The target was a bacterial protein containing an N-acetyltransferase domain. The site addressed by the nanobody spanned several strands and the helices and loops around them, with aromatic side chains lying among acidic and basic ones.

Target sequence: MKLIRPDRKYIQSYIEANEEDEMFRPHVERRFNNPETIIERAYNFEHGINLPINYVRATTFWLIDNEKFIGEISIRHELNSFLINYDGHIGYEIRQSECRKGYGTKMLSMALMYCKETLNLHKVLITCDDDNIGSIKVIENNGGILENKVKNRLPRGNVTTRRYWINI

Starting nanobody: QLQLVESGGGLVQAGGSLRLSCTASGSAMTMGWFRQGPGKEREFVASISVFFGSTYYADSVKGRFTISRDNAKNTLYLQMNSLKSEDTAVYYCAASLDVVRPHRYHHWGKGTRVTVSS

In silico complex, binder last:
């Protein structure tokens, strides 16, 4: 089991994972005709190249186990006003067929080592939706301490976000 | 904070067309349209990847609706053709800023109402 930067060797497994999730999510990249686009995007975000307005540098890793893409994790190098309230340092996803096998907890643990040793962070903000029991467990199993919950004011749908800090 | 403002809703006869617009105050990874009909839960309609231009549609609107984006104006469009009474809903513009989880739509507009009469 390893965290690596996006790599052409596993791009087909990554595409298959997106196909698994298609019926429950809007998948804007369902078929990749140019795998270099994914790799270039990850490189540019990590190195701050042509970042869109309101984005910060972020490192993307893939969790690989038994030559198979298992999950993806993004680690923002710093927090802006949106990130401190809603998305935090870390966003992650586990491939649908590999959920509930402990991969999320392990992937977050490895990403926290990167945060500590490479980014020199002493605490990490990670968030999840209040009804996302899986993510709550992943975060709390990694030592997440709930700071508060925040809401968006929407006419027809409020989203309640849990904000956790992890000391590392 | 990213702001989303919808426009273009109105009253239209069945078989007619409307184009919805959504202006965004900043960049997003994915943008999309959702709708909520009377007495129903909010449902996905269409999405577009801002960086890749790929599109996805709910089965109920395939072939009738077209999502598109004008990068220069930072504006999302939904062209709705061959409208049916079941398309009556409040339509919401939504955005996801999450690179890894493009389905996490944390940003929502206030909505624009579309009524399709027979």
């Amino acid at each position: 089991m390893k965290l690596i930067r996006p790599d052409r060797k596993y791009i087909q497994s990554y595409i298959e994972a997106n196909e698994e999730d298609e019926m429950f999510r809007p998948h804007v990249e369902r078929r990749f005709n140019n795998p270099e686009t994914i790799i270039e995007r990850a490189y540019n975000f990590e190195h701050g190249i042509n970042l869109p307005i309101n984005y910060v540098r972020a490192t993307t890793f893939w969790l690989i186990d038994n030559e198979k893409f298992i999950g993806e994790i993004s680690i923002r190098h710093e927090l802006n006003s949106f990130l401190i309230n809603y998305d935090g340092h870390i966003g992650y996803e586990i491939r649908q067929s590999e959920c509930r096998k402990g991969y999320g907890t392990k992937m977050l643990s490895m990403a926290l080592m990167y945060c500590k040793e490479t980014l020199n962070l002493h605490k990490v903000l990670i968030t999840c939706d209040d009804d996302n029991i899986g993510s709550i467990k992943v975060i709390e199993n990694n030592g997440g301490i709930l700071e508060n919950k925040v809401k968006n004011r929407l006419p027809r749908g409020n989203v309640t976000t849990r904000r956790y800090w992890i000391n590392i | 904070q990213l702001q989303l403002v919808e426009s273009g809703g109105g009253l239209v006869q069945a078989g007619g067309s409307l184009r919805l617009s959504c202006t965004a105050s900043g960049s997003a990874m994915t943008m999309g349209w959702f709708r909520q009909g009377p007495g129903k839960e909010r449902e996905f309609v269409a999405s577009i990847s801002v960086f890749f231009g790929s599109t996805y549609y709910a089965d109920s609107v395939k072939g009738r609706f077209t999502i598109s984006r004008d990068n220069a104006k930072n504006t999302l469009y939904l062209q709705m053709n061959s409208l049916k009474s079941e398309d009556t809903a409040v339509y919401y513009c939504a955005a996801s800023l999450d690179v890894v989880r493009p389905h996490r739509y944390h940003h929502w507009g206030k909505g624009t109402r579309v009524t399709v009469s027979s």

Residues were numbered sequentially along each chain, without an antibody numbering scheme. All structures and binding effects were computed, and however reasonable they seem, none was measured.

In the starting model, the binder's Met29 and Phe51 rested on the target's Phe45, and its Val100 lay against the strands. Binder residues Asp98 and Arg104 formed salt bridges with target Arg76 and Asp129, respectively. This nanobody was the first working design.

The first step put tyrosine in place of the binder's Gly26, which only grazed target Asn54. The variant scored below the working design. Its placement on the target was uncertain, though the loop may have needed the backbone freedom that glycine allows.

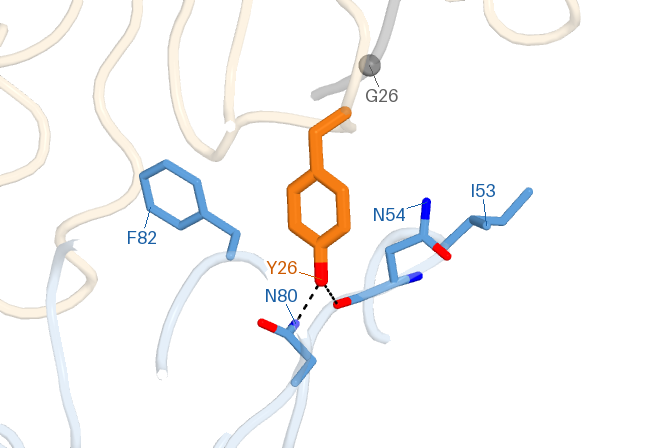
Tyrosine (orange) in place of Gly26 (gray), with target Ile53, Asn54, Asn80 and Phe82 in blue. Dashes in these pictures mark polar contacts in a single prediction; only those that persist from model to model count as bonds in the text.

Next came tryptophan in place of the binder's Ser96, a residue in faint contact with target Tyr55. The change was predicted to be severely damaging. No reliable complex emerged, perhaps because the base of this long binding loop had no room for an indole.

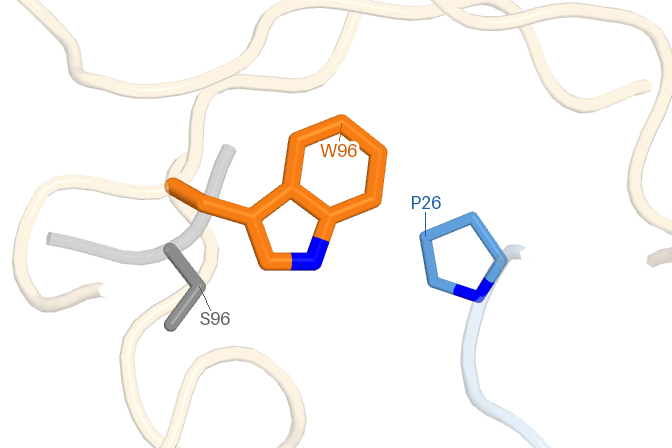
Tryptophan in place of Ser96, with target Pro26.

The third step tried tyrosine in place of the same Ser96, at the edge of target Tyr55. This scored far below the working design. The binding geometry was again unresolved, and the two aromatic replacements together suggested a need for a small side chain.

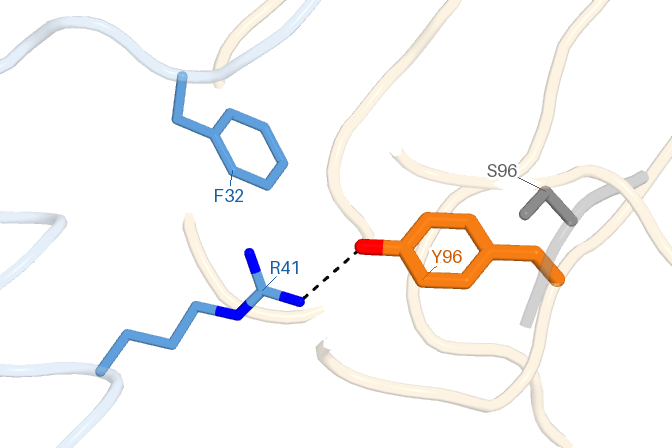
Tyrosine in place of Ser96, with target Phe32 and Arg41.

Threonine was then put in place of the binder's Tyr105, which had no lasting contact with the target. The variant was expected to be a much weaker binder. It could not be placed with confidence, and the old contacts did not explain the loss.

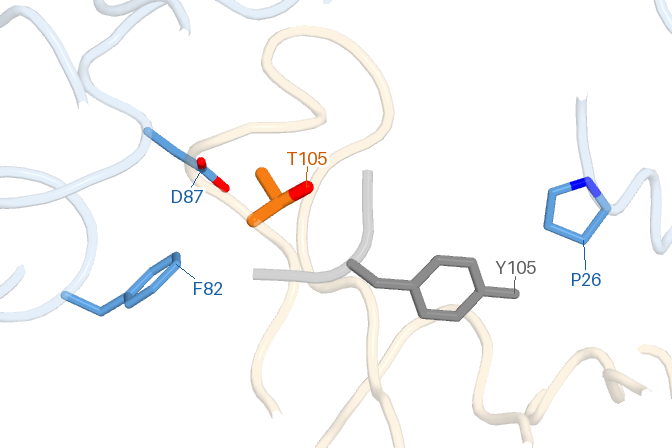
Threonine in place of Tyr105, overlaid on the earlier design's pose, with target Pro26, Phe82 and Asp87.

Step five set histidine in place of the binder's Ser49, which brushed target Val28. The prediction was that this would be highly damaging. No dependable arrangement was found; a ring may have been hard to accommodate so near the target loop.

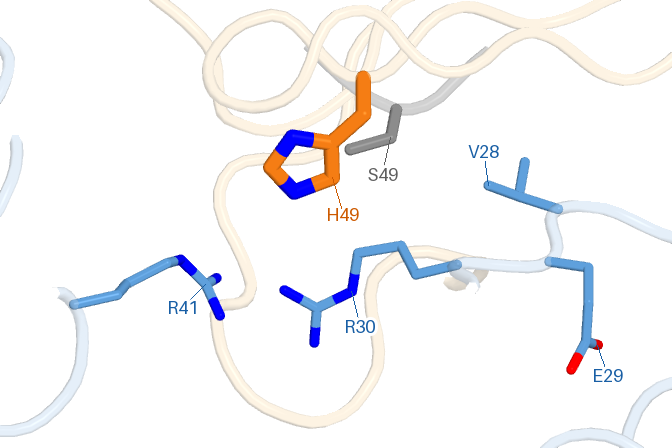
Histidine in place of Ser49, with target Val28, Glu29, Arg30 and Arg41.

The binder's Ser47 also made only glancing contact with target Val28. With phenylalanine in place of Ser47, the nanobody scored far below the working design. Its orientation was uncertain, possibly because a bulky nonpolar ring crowded a space suited to a small hydroxyl.

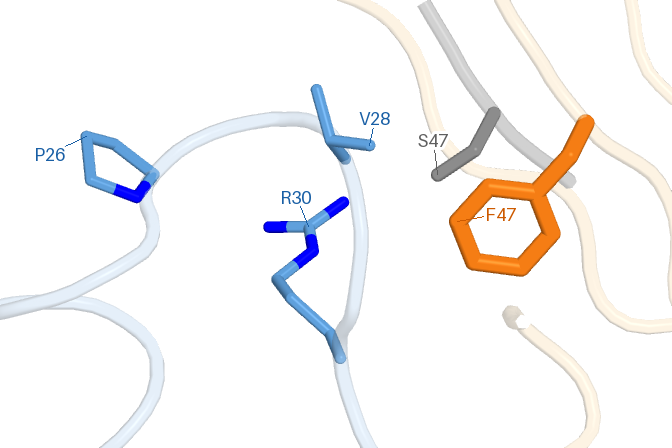
Phenylalanine in place of Ser47, with target Pro26, Val28 and Arg30.

The seventh change was leucine in place of the binder's Thr30, which had no consistent target partner. A much weaker binder was expected. The model gave no trustworthy contacts, though losing a beta-branched residue could have altered the backbone beside the binder's Met29.

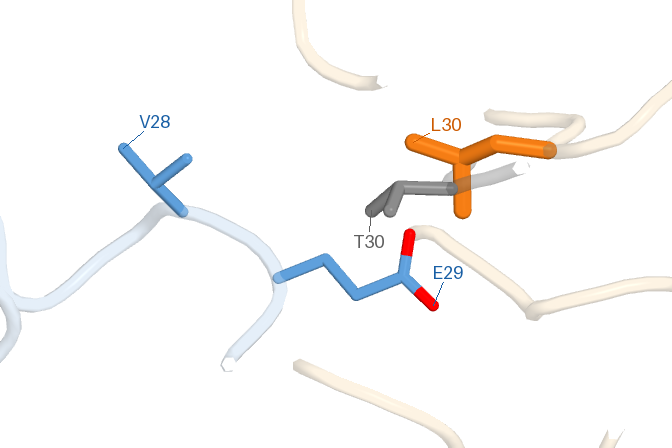
Leucine in place of Thr30, with target Val28 and Glu29.

Tyrosine in place of the binder's Arg101 followed. The arginine lay against target Glu93 and near the like charge of target Arg76. The variant scored far below the working design, with no well-defined binding mode. A flexible, positive side chain beside Glu93 may have been worth more than relief from repulsion.

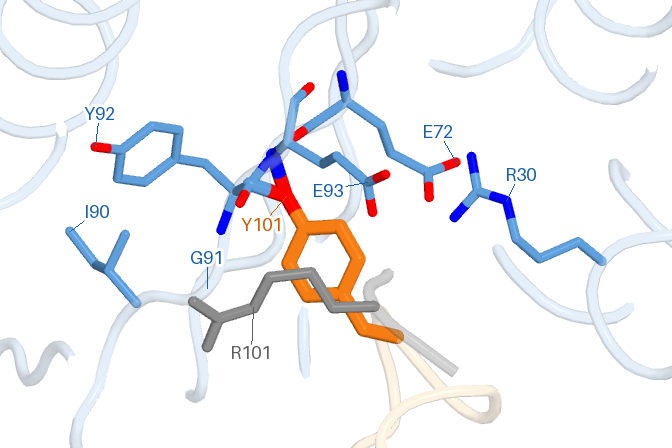
Tyrosine in place of Arg101, with target Arg30, Glu72, Tyr92 and Glu93.

Step nine put glutamate in place of the binder's Val99, which rested on target Phe45. This was expected to be a much stronger binder, and it became the working design. Glu99 kept the Phe45 contact, reached target Ser74, formed a salt bridge with target Arg76 and made a backbone hydrogen bond to target Arg41. Elsewhere, binder Phe44 met target His27. The longer side chain probably preserved nonpolar packing while bringing a negative charge to a basic patch.

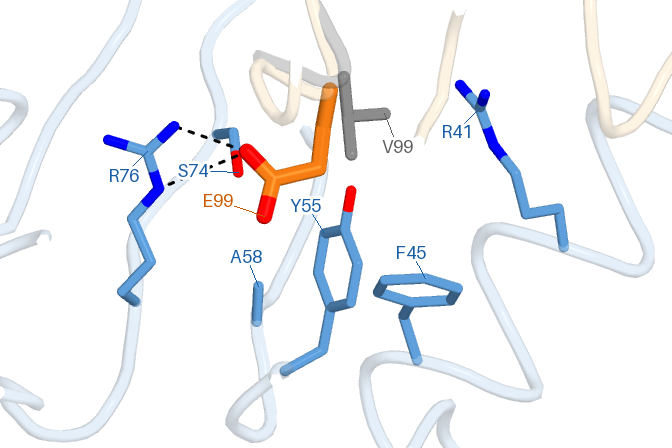
Glutamate in place of Val99, with target Arg41, Phe45, Ser74 and Arg76.

With Glu99 carried forward, isoleucine was tried in place of the binder's Pro102, which just reached target Glu29. The change was predicted to be very damaging. The complex was poorly defined, perhaps because proline's ring had held the loop in shape.

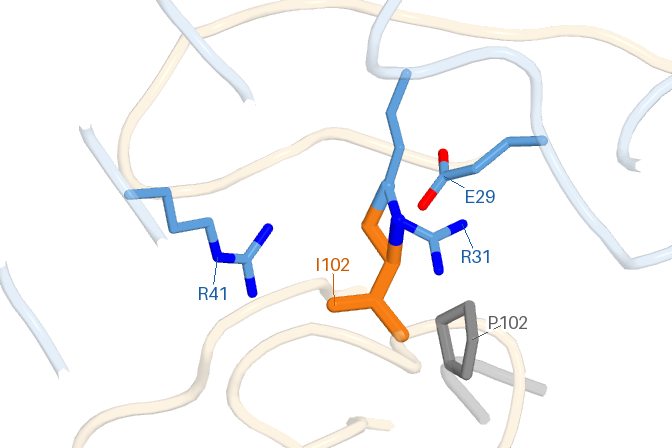
Isoleucine in place of Pro102, with target Glu29, Arg31 and Arg41.

The next change was leucine in place of the binder's Phe51, whose ring lay against target Arg41 and Phe45. It scored far below the working design. Leucine touched target Thr37 and Arg41 but lost Phe45, while binder His103 exchanged packing against target Val28 for a hydrogen bond to target Glu93. Loss of the contact between two aromatic rings was a likely cause.

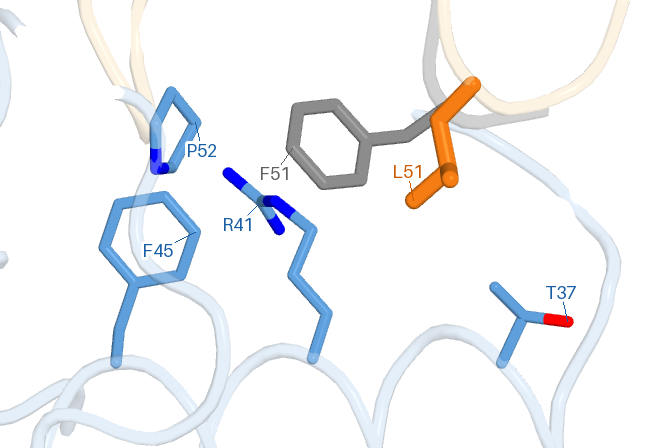
Leucine in place of Phe51, with target Thr37, Arg41, Phe45 and Pro52.

Step twelve placed glutamate at the binder's Pro102, on the fringe of target Glu29. This variant was expected to be a far weaker binder, and no convincing placement emerged. Repulsion from Glu29 was possible, but the similar result with neutral isoleucine pointed more toward the loss of proline's rigidity.

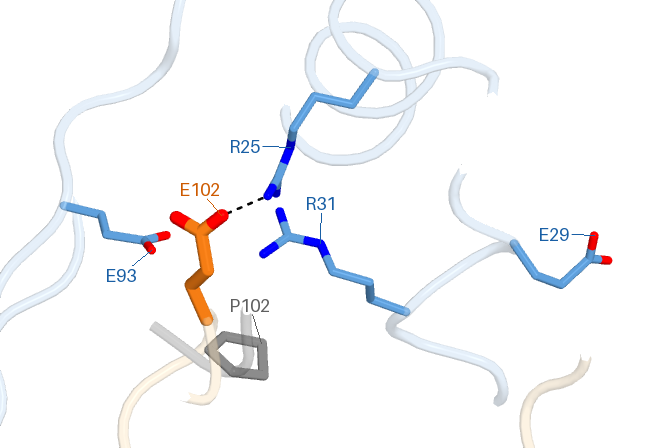
Glutamate in place of Pro102, with target Arg25, Glu29, Arg31 and Glu93.

Valine then went in place of the binder's Leu97, which touched target Tyr55 and Phe82 and made a backbone hydrogen bond to Tyr55. The result scored below the working design. The hydrogen bond and Phe82 contact survived, but packing against Tyr55 was lost, as was binder Glu99's contact with target Phe45. Valine seemed too short to span both rings.

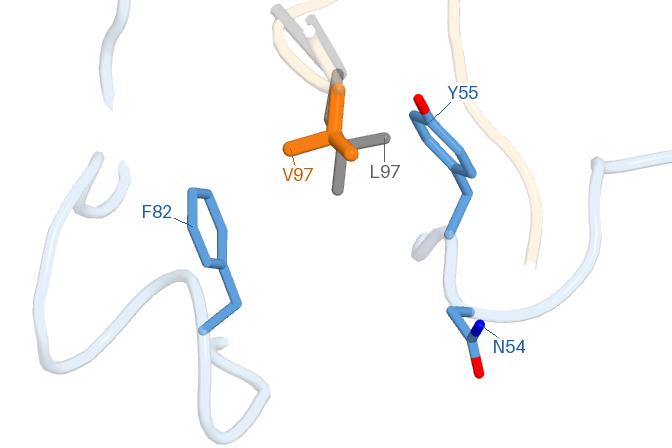
Valine in place of Leu97, with target Asn54, Tyr55 and Phe82.

Step fourteen used phenylalanine in place of the binder's Tyr105, which by now leaned on target Pro155. Removing the hydroxyl was predicted to be severely damaging. New contacts could not be assigned reliably. Together with the threonine result, this suggested that the ring and its hydroxyl were both needed, possibly to support the binder's own loop.

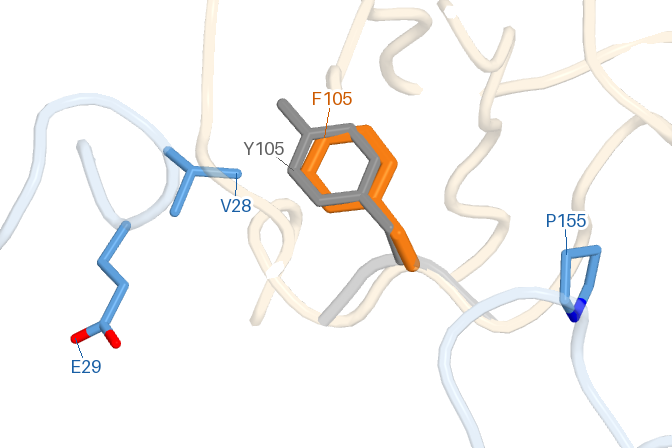
Phenylalanine in place of Tyr105, with target Val28, Glu29 and Pro155.

Isoleucine was next put in place of the binder's Val100, which sat against target Glu72, Ser74, Gly91 and Tyr92. A weaker binder was expected. Isoleucine gained target Ile73 but lost Gly91, and binder Tyr56 picked up target Arg31. The binder's Glu99 and His103 lost packing against target Ser74 and Val28, respectively, and its Trp108 lost a hydrogen bond to the backbone of target Arg153. An extra carbon in a snug spot may have shifted the wider interface.

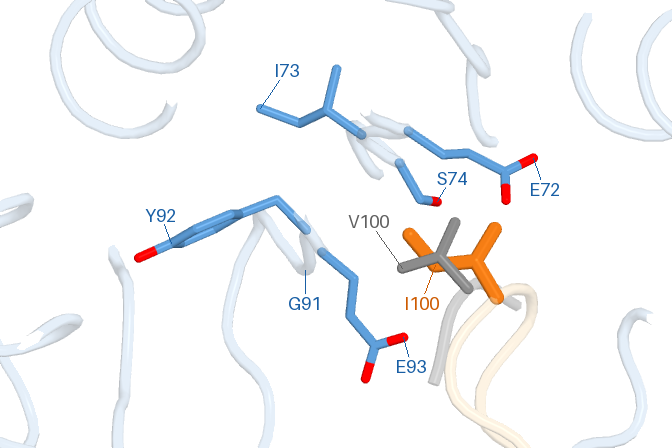
Isoleucine in place of Val100, with target Glu72, Ile73, Ser74, Gly91 and Tyr92.

Step sixteen introduced lysine in place of the binder's Tyr56, which lay on target His27. The change was predicted to be tolerated, scoring about level with the working design, and was not carried forward. Lysine formed a salt bridge with target Glu22, touched target Pro26 and His27, and hydrogen-bonded to the Pro26 backbone. Binder Ser47 and Ser54 gained hydrogen bonds to target Glu29. Losses apparently offset these gains: target Arg41 lost its contacts with binder Phe52 and Glu99, and target Asn152 its hydrogen bond with binder His106.

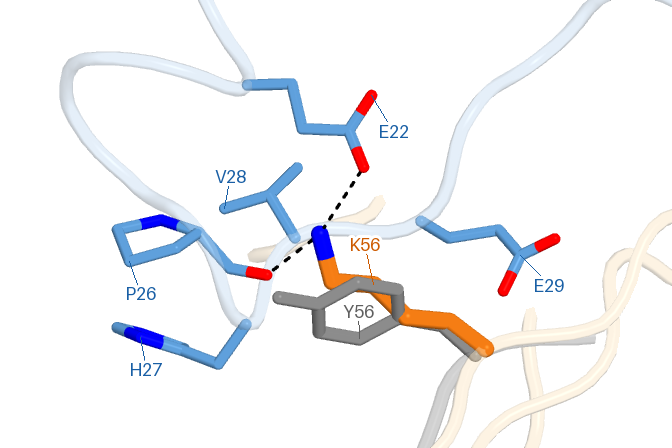
Lysine in place of Tyr56, with target Glu22, Pro26, His27 and Glu29.

Asparagine was tried in place of the binder's Ser49, now in light contact with target Glu29. It scored below the working design. Asparagine found no steady partner, and binder Glu99 lost its backbone hydrogen bond to target Arg41, although binder Tyr56 reached target Glu22 and binder Arg101 paired with target Asp87. As with histidine, a side chain larger than serine seemed to fit poorly.

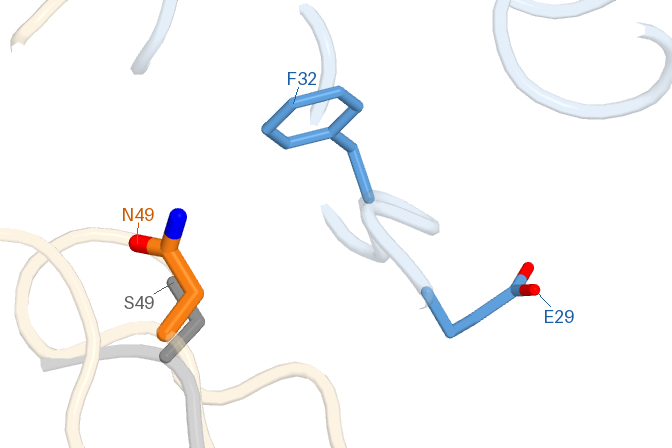
Asparagine in place of Ser49, with target Glu29 and Phe32.

Step eighteen put aspartate in place of the binder's Phe52, which nestled against target Phe32, Thr37, Ile38 and Arg41. The change was predicted to be advantageous and was kept. Aspartate only skimmed target Phe32, Asn33 and Thr37, and binder Tyr56 lost contact with target His27, so the contacts did not explain the gain. A negative charge may have suited this arginine-rich region, though Asp52 formed no salt bridge.

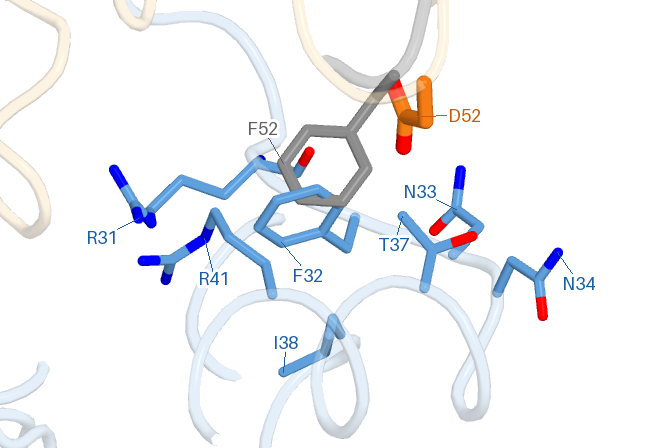
Aspartate in place of Phe52, with target Arg31, Phe32, Asn33, Thr37 and Arg41.

The best design overall carried glutamate in place of Val99 and aspartate in place of Phe52. It scored far above the starting nanobody, and its interface was predicted with moderate confidence.

Final nanobody: QLQLVESGGGLVQAGGSLRLSCTASGSAMTMGWFRQGPGKEREFVASISVFDGSTYYADSVKGRFTISRDNAKNTLYLQMNSLKSEDTAVYYCAASLDEVRPHRYHHWGKGTRVTVSS

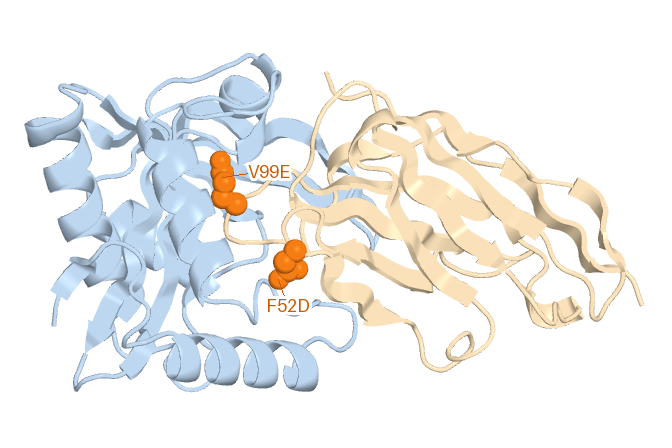
The whole final complex, with the target pale blue, the binder pale orange and the changed side chains, Asp52 and Glu99, as orange spheres.

Taken together, the predictions favored a binder that met target Arg76 with acidic side chains, Asp98 and Glu99, the latter long enough also to lie against target Phe45 and Ser74. Around them, they favored closely fitted nonpolar binder residues: valine at 100 against the strands, leucine at 97 against target Tyr55, and phenylalanine at 51 beside target Arg41. Aspartate was preferred to phenylalanine at binder position 52, while 56 accepted tyrosine or lysine. The modelled interface also rested on binder Met29 against target Phe45 and Tyr55, binder Arg104 paired with target Asp129, and binder His106, His107 and Trp108 along the target's loops, though none of these was varied.

On the binder, the predictions argued against enlarging Gly26, Thr30, Ser47, Ser49 or Ser96, and against replacing Arg101, Pro102 or Tyr105, even though several of these had little contact with the target. They also disfavored seemingly mild hydrophobic swaps at 51, 97 and 100, where side-chain shape appeared to matter as well as nonpolar character.